# Side-chain replacements in a minibinder against a hydrogenase formation chaperone

The target is a HypC/HybG/HupF family hydrogenase formation chaperone from Paenibacillaceae.

Target sequence: MCLSVPSKVLIVYPEEFEAKVEYLGARFVVGTRLLEQVEPGMYVLVHAGEAIQIIDEERALDGLLLWKEMLRET

Starting binder sequence: PSLEALIRLYRETSAAYFRYARENPDNRRARRQVDDLRELIPDVYRKAGSDDPEDRRDAMASMIAQIGFLSVQLVRNAGLTRLYEAFLRLMQ

This is the structural model for those sequences.
């Protein structure tokens, strides 16, 4: 499974080109060099420790719902 | 995957990531990640041992997310592939 995951931005560290994000109750520090104007509250797609795309909340929540449904069946 | 299998891999992956961060003190991102991991781990184990099935499900989700993220970082930063491969097998 390749992890391209929808994550909510909590804190941005602009001088370091990093952000702290939240996914499924866990917090991760990811790189932001590929994106501009990342702000807290945005949702981003994270791949291999880098935020690669800003995505809208509806798309992010759809992805999280599918993930949670998969866990419920397990 | 079973809760027990996730706990085992989570312990192993966390330990490997702590070791990576200790051996690479100039990696500021890894140090920040370790600080968050140290705070989260007690909560994860508390929920995993809870009588409430919702808590156990939350712990499983959190462990899956953390193993996935940390094991990929270990591949990228240290060339350590074993934990990522174990994760893929567990999740199939």
């Amino acid at each position: 499974m390749c992890l391209s995951v929808p994550s909510k931005v909590l804190i941005v560290y602009p001088e370091e080109f990093e952000a702290k994000v939240e996914y499924l109750g866990a917090r991760f520090v990811v790189g932001t060099r590929l994106l501009e104007q990342v702000e807290p509250g945005m949702y981003v797609l994270v791949h291999a420790g880098e935020a690669i795309q800003i995505i809208d909340e509806e798309r992010a929540l759809d992805g999280l719902l599918l993930w949670k449904e998969m866990l419920r069946e397990t | 995957p079973s809760l027990e299998a996730l706990i085992r891999l989570y312990r192993e992956t966390s330990a490997a990531y702590f070791r990576y961060a200790r051996e690479n003190p100039d990696n500021r991102r890894a140090r920040r990640q370790v600080d968050d991991l140290r705070e989260l781990i007690p909560d994860v184990y508390r929920k995993a041992g809870s009588d409430d099935p919702e808590d156990r499900r939350d712990a499983m989700a959190s462990m899956i997310a953390q193993i996935g993220f940390l094991s990929v970082q270990l591949v990228r930063n240290a060339g350590l592939t074993r934990l990522y491969e174990a994760f893929l097998r567990l999740m199939q």

All structures and outcomes described here are computed predictions, plausible but not confirmed by measurement.

## Helices 2 and 3 on the target's strands

In round 1, R29N in binder helix 2 and A61K in helix 3 give a predicted loss against the starting design, which remains the current lead. The original R29 forms salt bridges with target E18 and E50, while A61 only grazes target L24 and L71. The variant cannot be placed reliably on the target, so the lost charge pairing is only a possible cause.

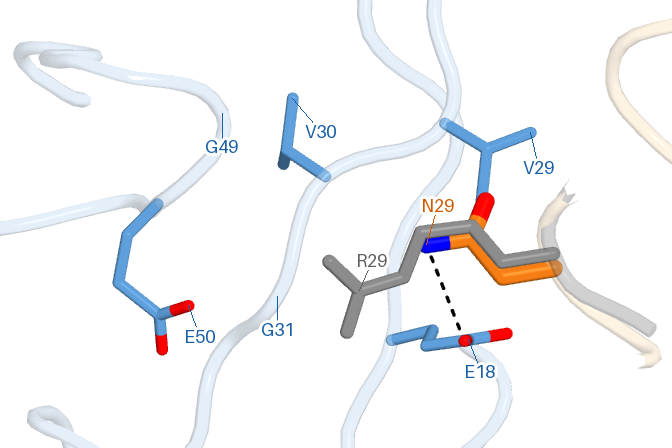
R29N near target E18, V29 and E50, with the old side chain in gray, the new one in orange and target residues in blue. Only one of the repeated predictions is pictured each time, with dashes for its possible hydrogen bonds; only those that persist from model to model count as bonds in the text.

Round 2 pairs A65L with F69L in helix 3 and is predicted to be damaging. In the current lead, A65 fits against target Y23, L24 and F28, and F69 against target F28, V30 and G49. No dependable binding geometry emerges. Both positions stay hydrophobic, which suggests that size or shape matters at one or both.

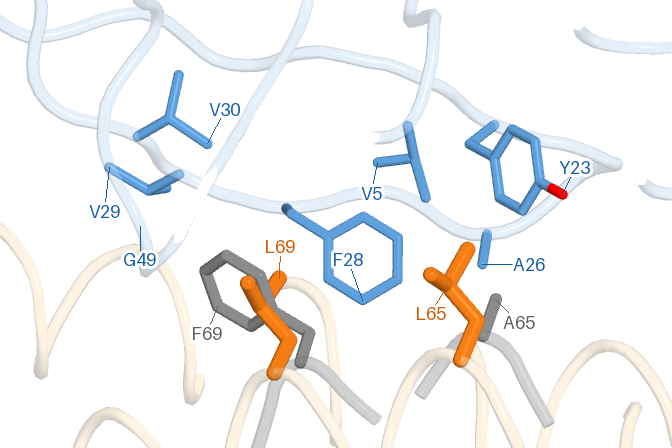
A65L and F69L among target V5, Y23, F28, V30 and G49.

S62L and F69K, the helix 3 replacements of round 3, also bring a predicted loss. Binder S62 lies at the fringe of the target's L24–A26 segment, and lysine at 69 puts a charge where a ring covered nonpolar surface. That is plausibly unfavorable, but the modelled complex is too uncertain to reveal new contacts.

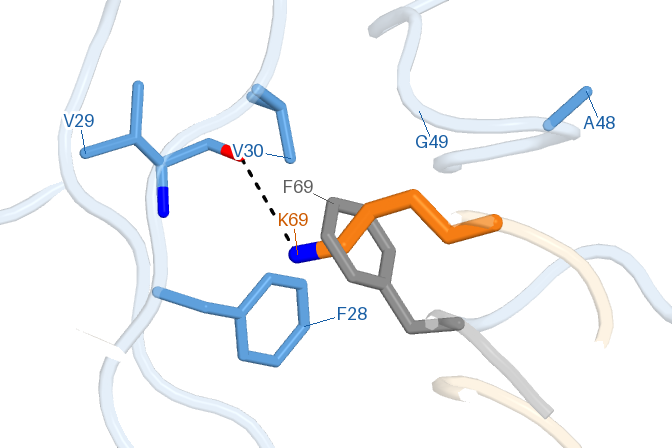
F69K beside target F28, V30 and G49.

## Helix 2 beside target E18 and R27

Round 4 introduces D36Y and L40D in helix 2, for a large predicted gain, and both enter the current lead. Y36 gives up the aspartate's salt bridges to target K20 and R27, but lies across target K20, R27, F28 and V29 and hydrogen-bonds to Y13. D40 keeps the leucine's contact with target A26 and engages R27 through a salt bridge and a hydrogen bond to its backbone. The pair seems to relocate the acid while adding an aromatic surface, though neither replacement is tested alone.

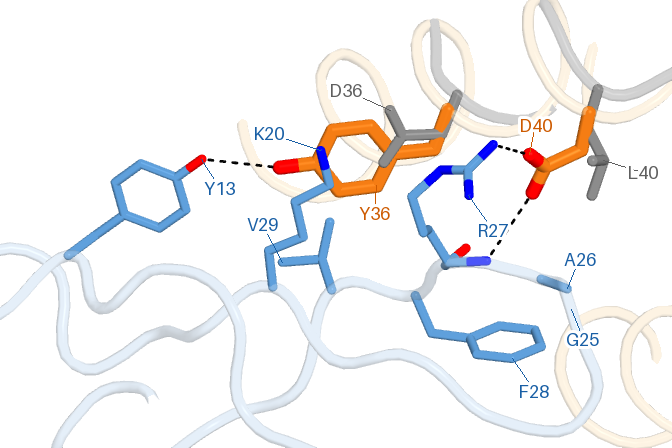
D36Y and L40D with target Y13, K20, A26 and R27.

D40P, in round 5, is predicted to be strongly damaging. Proline loses the contacts with target A26 and R27 and only brushes G25. It cannot pair with arginine and may also distort helix 2.

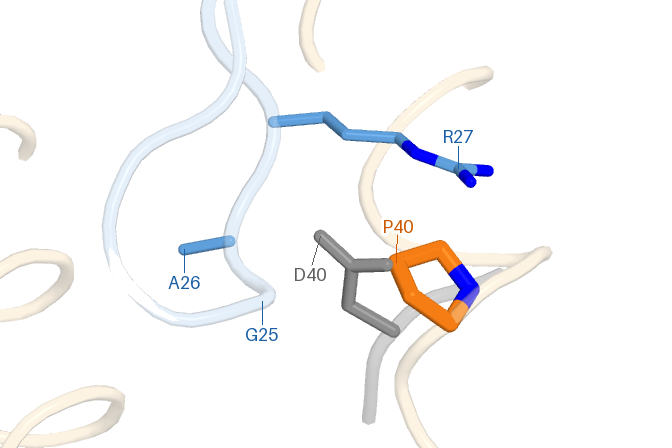
D40P next to target G25, A26 and R27.

A predicted loss follows R29M and E54P in round 6. M29 still rests on target E18 and V29 and reaches V30, but the salt bridges to E18 and E50 disappear. In helix 3, P54 drops the salt bridge to target R72. The missing charge pairs may outweigh the added packing, which includes binder I64 against target W67.

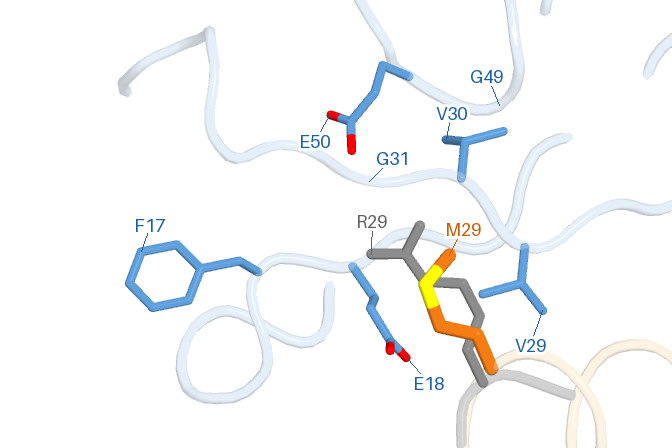
R29M with target E18, V29, V30 and E50.

Round 7 tests D40W and yields a large predicted loss. Tryptophan removes the charge that pairs with target R27 and adds considerable bulk. The binder's placement becomes uncertain, so these effects cannot be told apart.

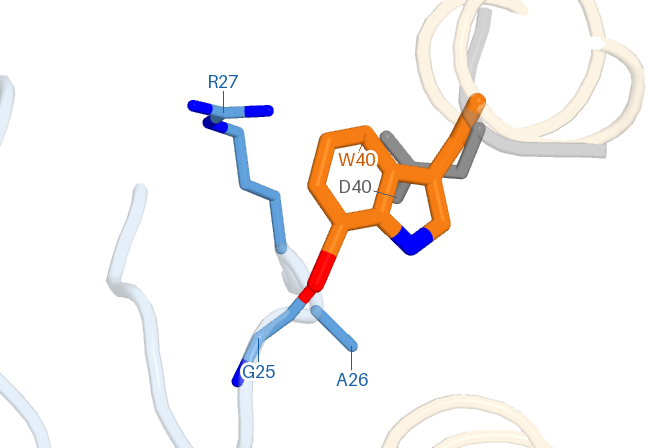
D40W beside target G25, A26 and R27.

## Helix 3 at the target's C-terminal helix

In round 8, R57Q is predicted to be tolerated, with essentially no change, and is not retained. Binder R57 sits close to the like charge of target R72, whereas glutamine rests against that residue. Relieving the repulsion is apparently not enough by itself.

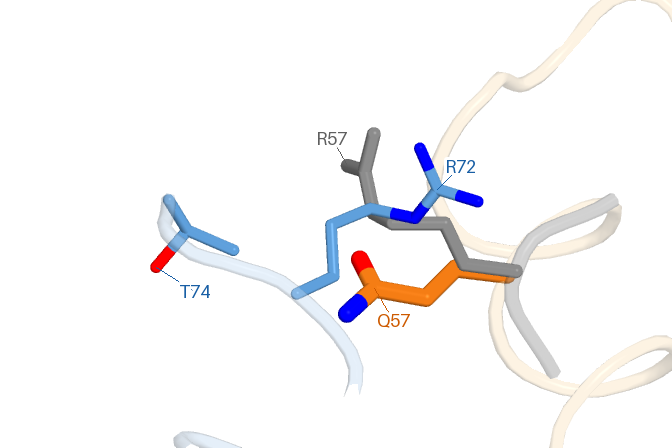
R57Q near target R72 and T74.

Round 9 combines R57L with R76V and is predicted to be advantageous, so both are carried forward. L57 nestles against target K68, L71 and R72, where it can meet another leucine and the aliphatic stems of two basic side chains. Binder R76 by now only skims target A48, and V76 makes no lasting contact. The broader packing at 57 is the likelier explanation, but it is not isolated.

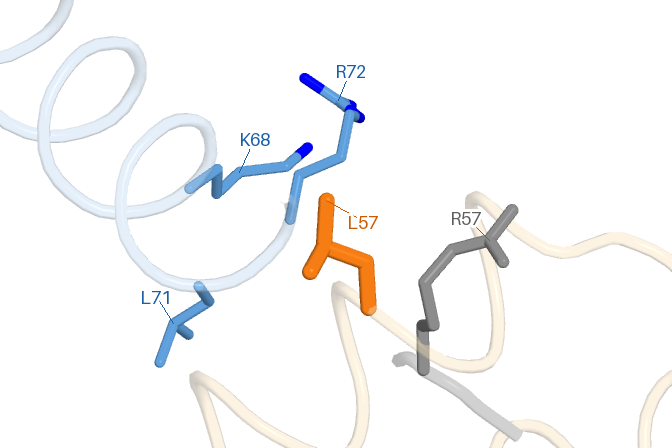
R57L against target K68, L71 and R72.

## Around the target's strands and loops

R29A, Q73D and Y84F together produce a predicted loss in round 10. A29 forfeits the salt bridges to target E18 and E50, and D73 loses a marginal contact with target A48 and G49. In helix 4, F84 stays against target M1 but lacks the hydroxyl that bonded to its backbone. Any of these could contribute.

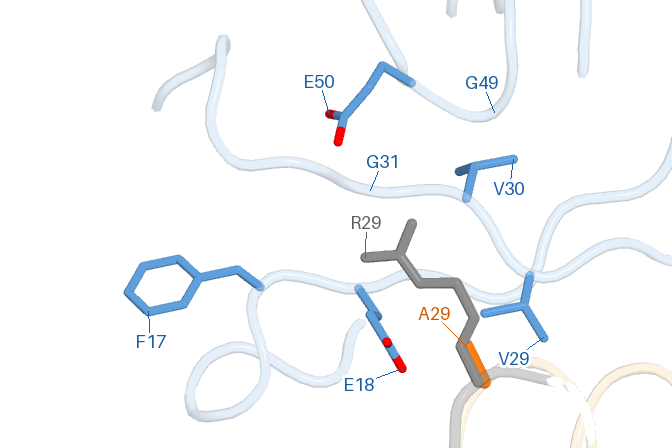
R29A with target E18, V29 and E50.

Round 11, D40Y, is predicted to be strongly damaging. Tyrosine preserves the packing on target A26 and R27 and the backbone hydrogen bond, but offers R27 a neutral hydrogen bond in place of the salt bridge. With so much retained, the result points to the negative charge, and perhaps the compactness, of aspartate.

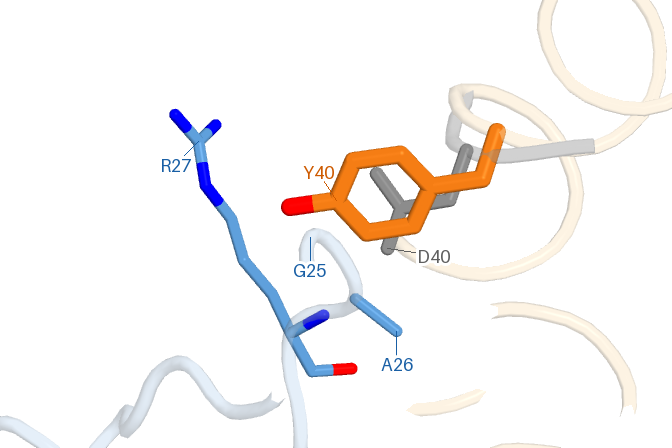
D40Y alongside target G25, A26 and R27.

The helix 2 replacement K47R is predicted to be neutral in round 12, leaving the current lead unchanged. Lysine scarcely reaches target L24, while arginine hydrogen-bonds to its backbone. The extra bond brings no evident benefit here.

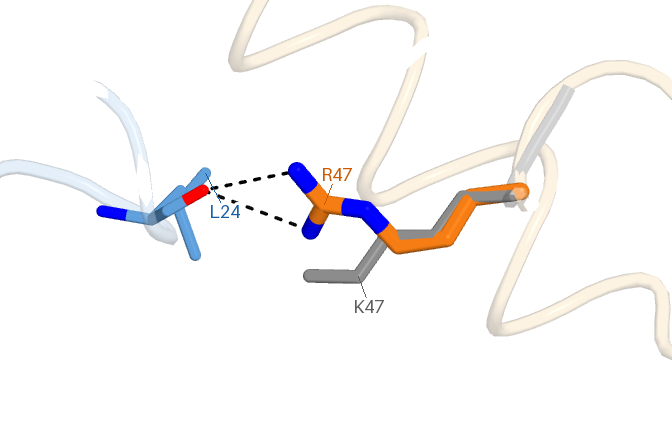
K47R beside target L24.

In round 13, A65E with Y84F gives a large predicted loss. Where A65 touches target Y23, E65 also reaches target V5 and F28, but placing a carboxylate among these largely nonpolar groups is probably costly. F84 loses the hydrogen bond and most of the contact with target M1, so the cause may be shared.

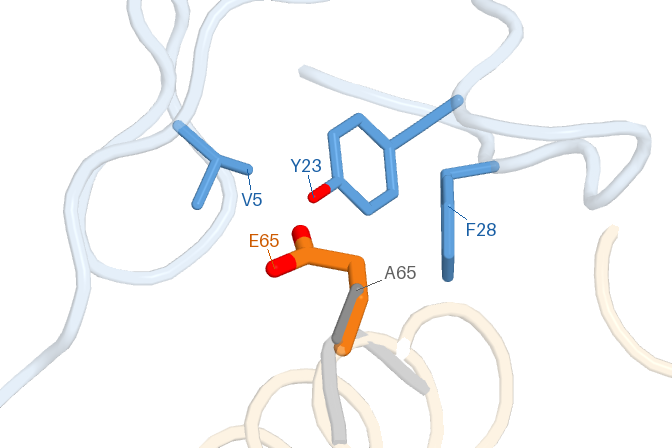
A65E among target V5, Y23 and F28.

## Helix 3 and the two ends of the target chain

G68E, alone in round 14, is predicted to be advantageous and joins the current lead. Glycine has no persistent target contact, whereas glutamate leans on target C2, although binder Y84 stops packing against target M1. The benefit may come from the new contact, from a steadier helix once glycine is gone, or from both.

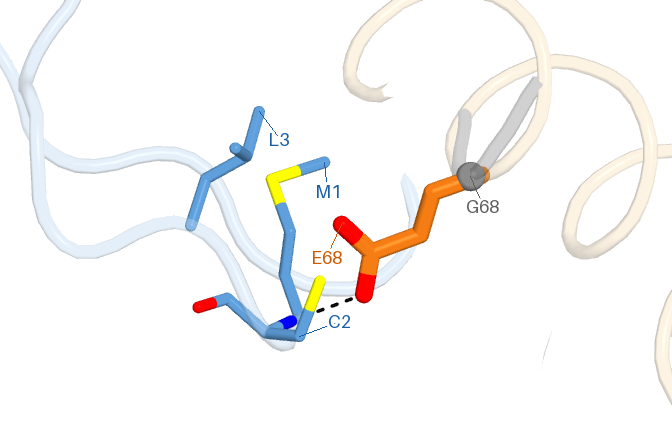
G68E near target M1, C2 and L3.

Round 15 makes the replacements E54W, L57F and E68D, with a large predicted loss. W54 abandons the salt bridge to target R72, and the one between binder D58 and target K68 also goes. F57 touches the same residues as leucine, and the shorter D68 meets target L3 instead of C2. Weaker charge pairing with the target's C-terminal helix is one reasonable reading.

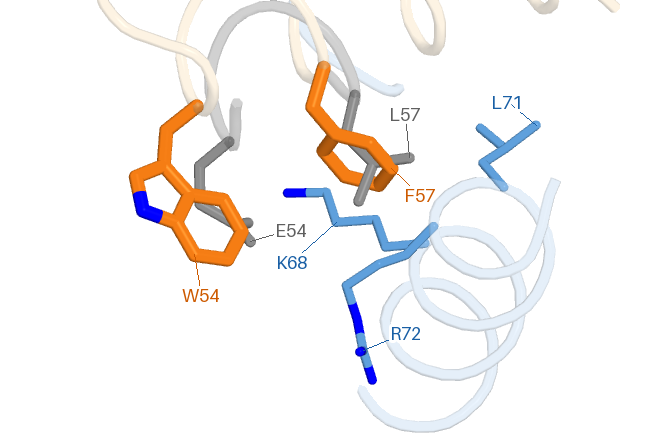
L57F and E54W with target K68, L71 and R72.

## Helix 2 and the interface rim

R28N and D40H are predicted to be damaging in round 16. Binder R28 pairs with target E16 and E18, while N28 holds no stable contact. H40 keeps the hydrogen bond to the backbone of target R27 but not the salt bridge. Both replacements remove complementary charges, which probably underlies the result.

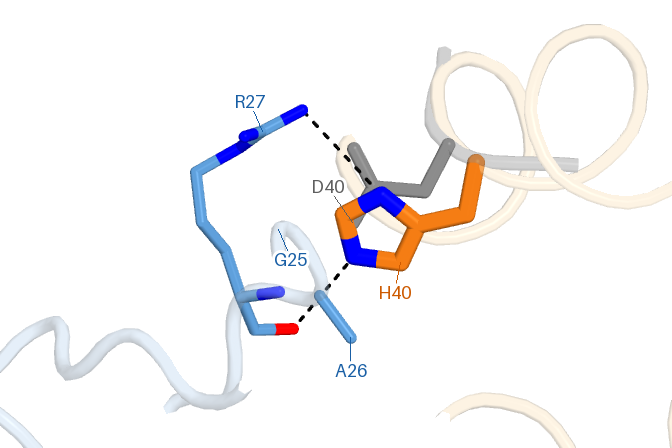
D40H next to target G25, A26 and R27.

Round 17 brings together K47R, M63L and V76R for a predicted gain, and all three pass into the current lead. R47 hydrogen-bonds to the backbone of target L24, and the restored R76 to that of target A48. Binder position 63 has no sustained target contact before or after, so any effect there is presumably indirect. K47R alone was neutral earlier, suggesting that the other replacements or the combination matter.

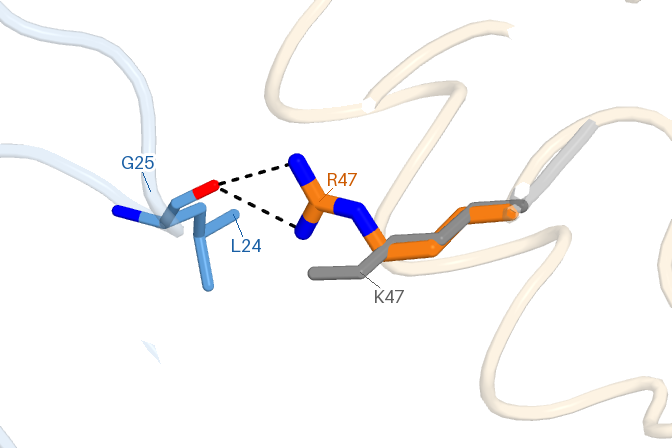
K47R near target L24 and G25.

In round 18, E39Q and M91Y lead to a predicted loss. Q39 exchanges packing and a salt bridge with target R27 for a hydrogen bond, while position 91 in helix 4 only grazes target W67 with either side chain. A looser hold on R27 may be responsible, even though binder E54 gains a salt bridge to target K68.

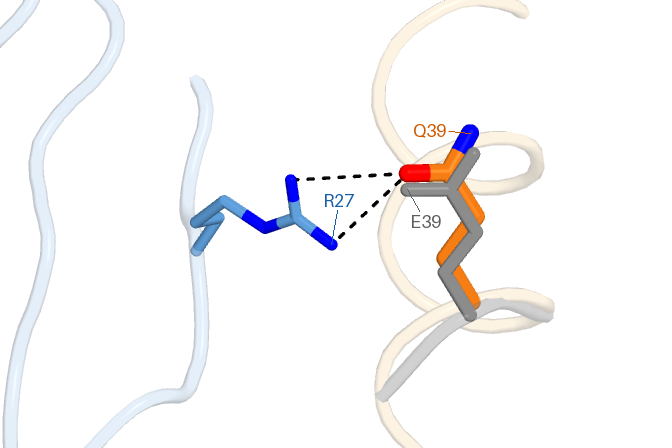
E39Q beside target R27.

## The interface as a whole

The best design is the lead from round 17, a large predicted gain over the start with a confidently modelled interface. It carries D36Y, L40D, K47R, R57L, M63L and G68E.

Final binder sequence: PSLEALIRLYRETSAAYFRYARENPDNRRARRQVDYLREDIPDVYRRAGSDDPEDRLDAMASLIAQIEFLSVQLVRNAGLTRLYEAFLRLMQ

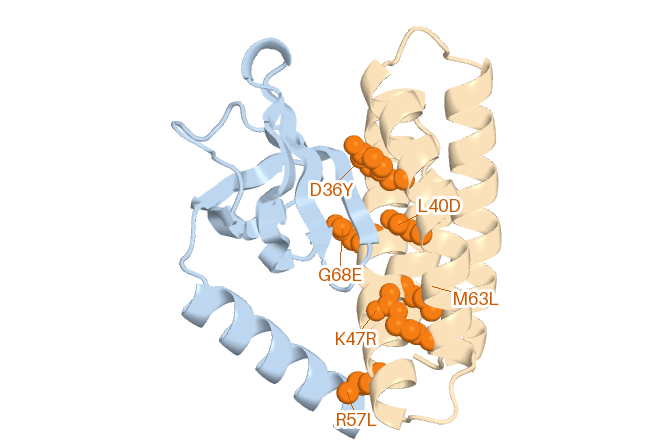
The whole final complex, with the target in pale blue, the binder in pale orange and side chains that differ from the start as orange spheres.

The predictions favor a helix 2 that matches the charges on and beside the target's strands. Binder arginines 28, 29 and 32 face target E16 and E18, and acids at 39 and 40 face target R27. Between them, binder Q33 bonds to the strand backbone and Y36 covers target K20, R27 and V29. Aspartate at 40 has the most direct support, since proline, tryptophan and tyrosine each cause a large predicted loss alone.

On helix 3, the favored pattern is leucine at 57 flanked by acids at 54 and 58, opposite target K68, L71 and R72, with binder I64 against target W67. A small A65, together with Q66 and an aromatic F69, covers the target's Y23 and F28 patch. Glutamate is preferred to glycine at binder position 68, although its contact with target C2 is not evident in the final model. Arginines at 47 and 76 reach the backbone of target loops, with no individual benefit established.

The predictions argue against removing salt bridges in exchange for packing or neutral hydrogen bonds, and against proline at interface positions in the helices. They also disfavor bulk or charge at 65 and loss of the ring at 69, though that evidence comes only from combined replacements.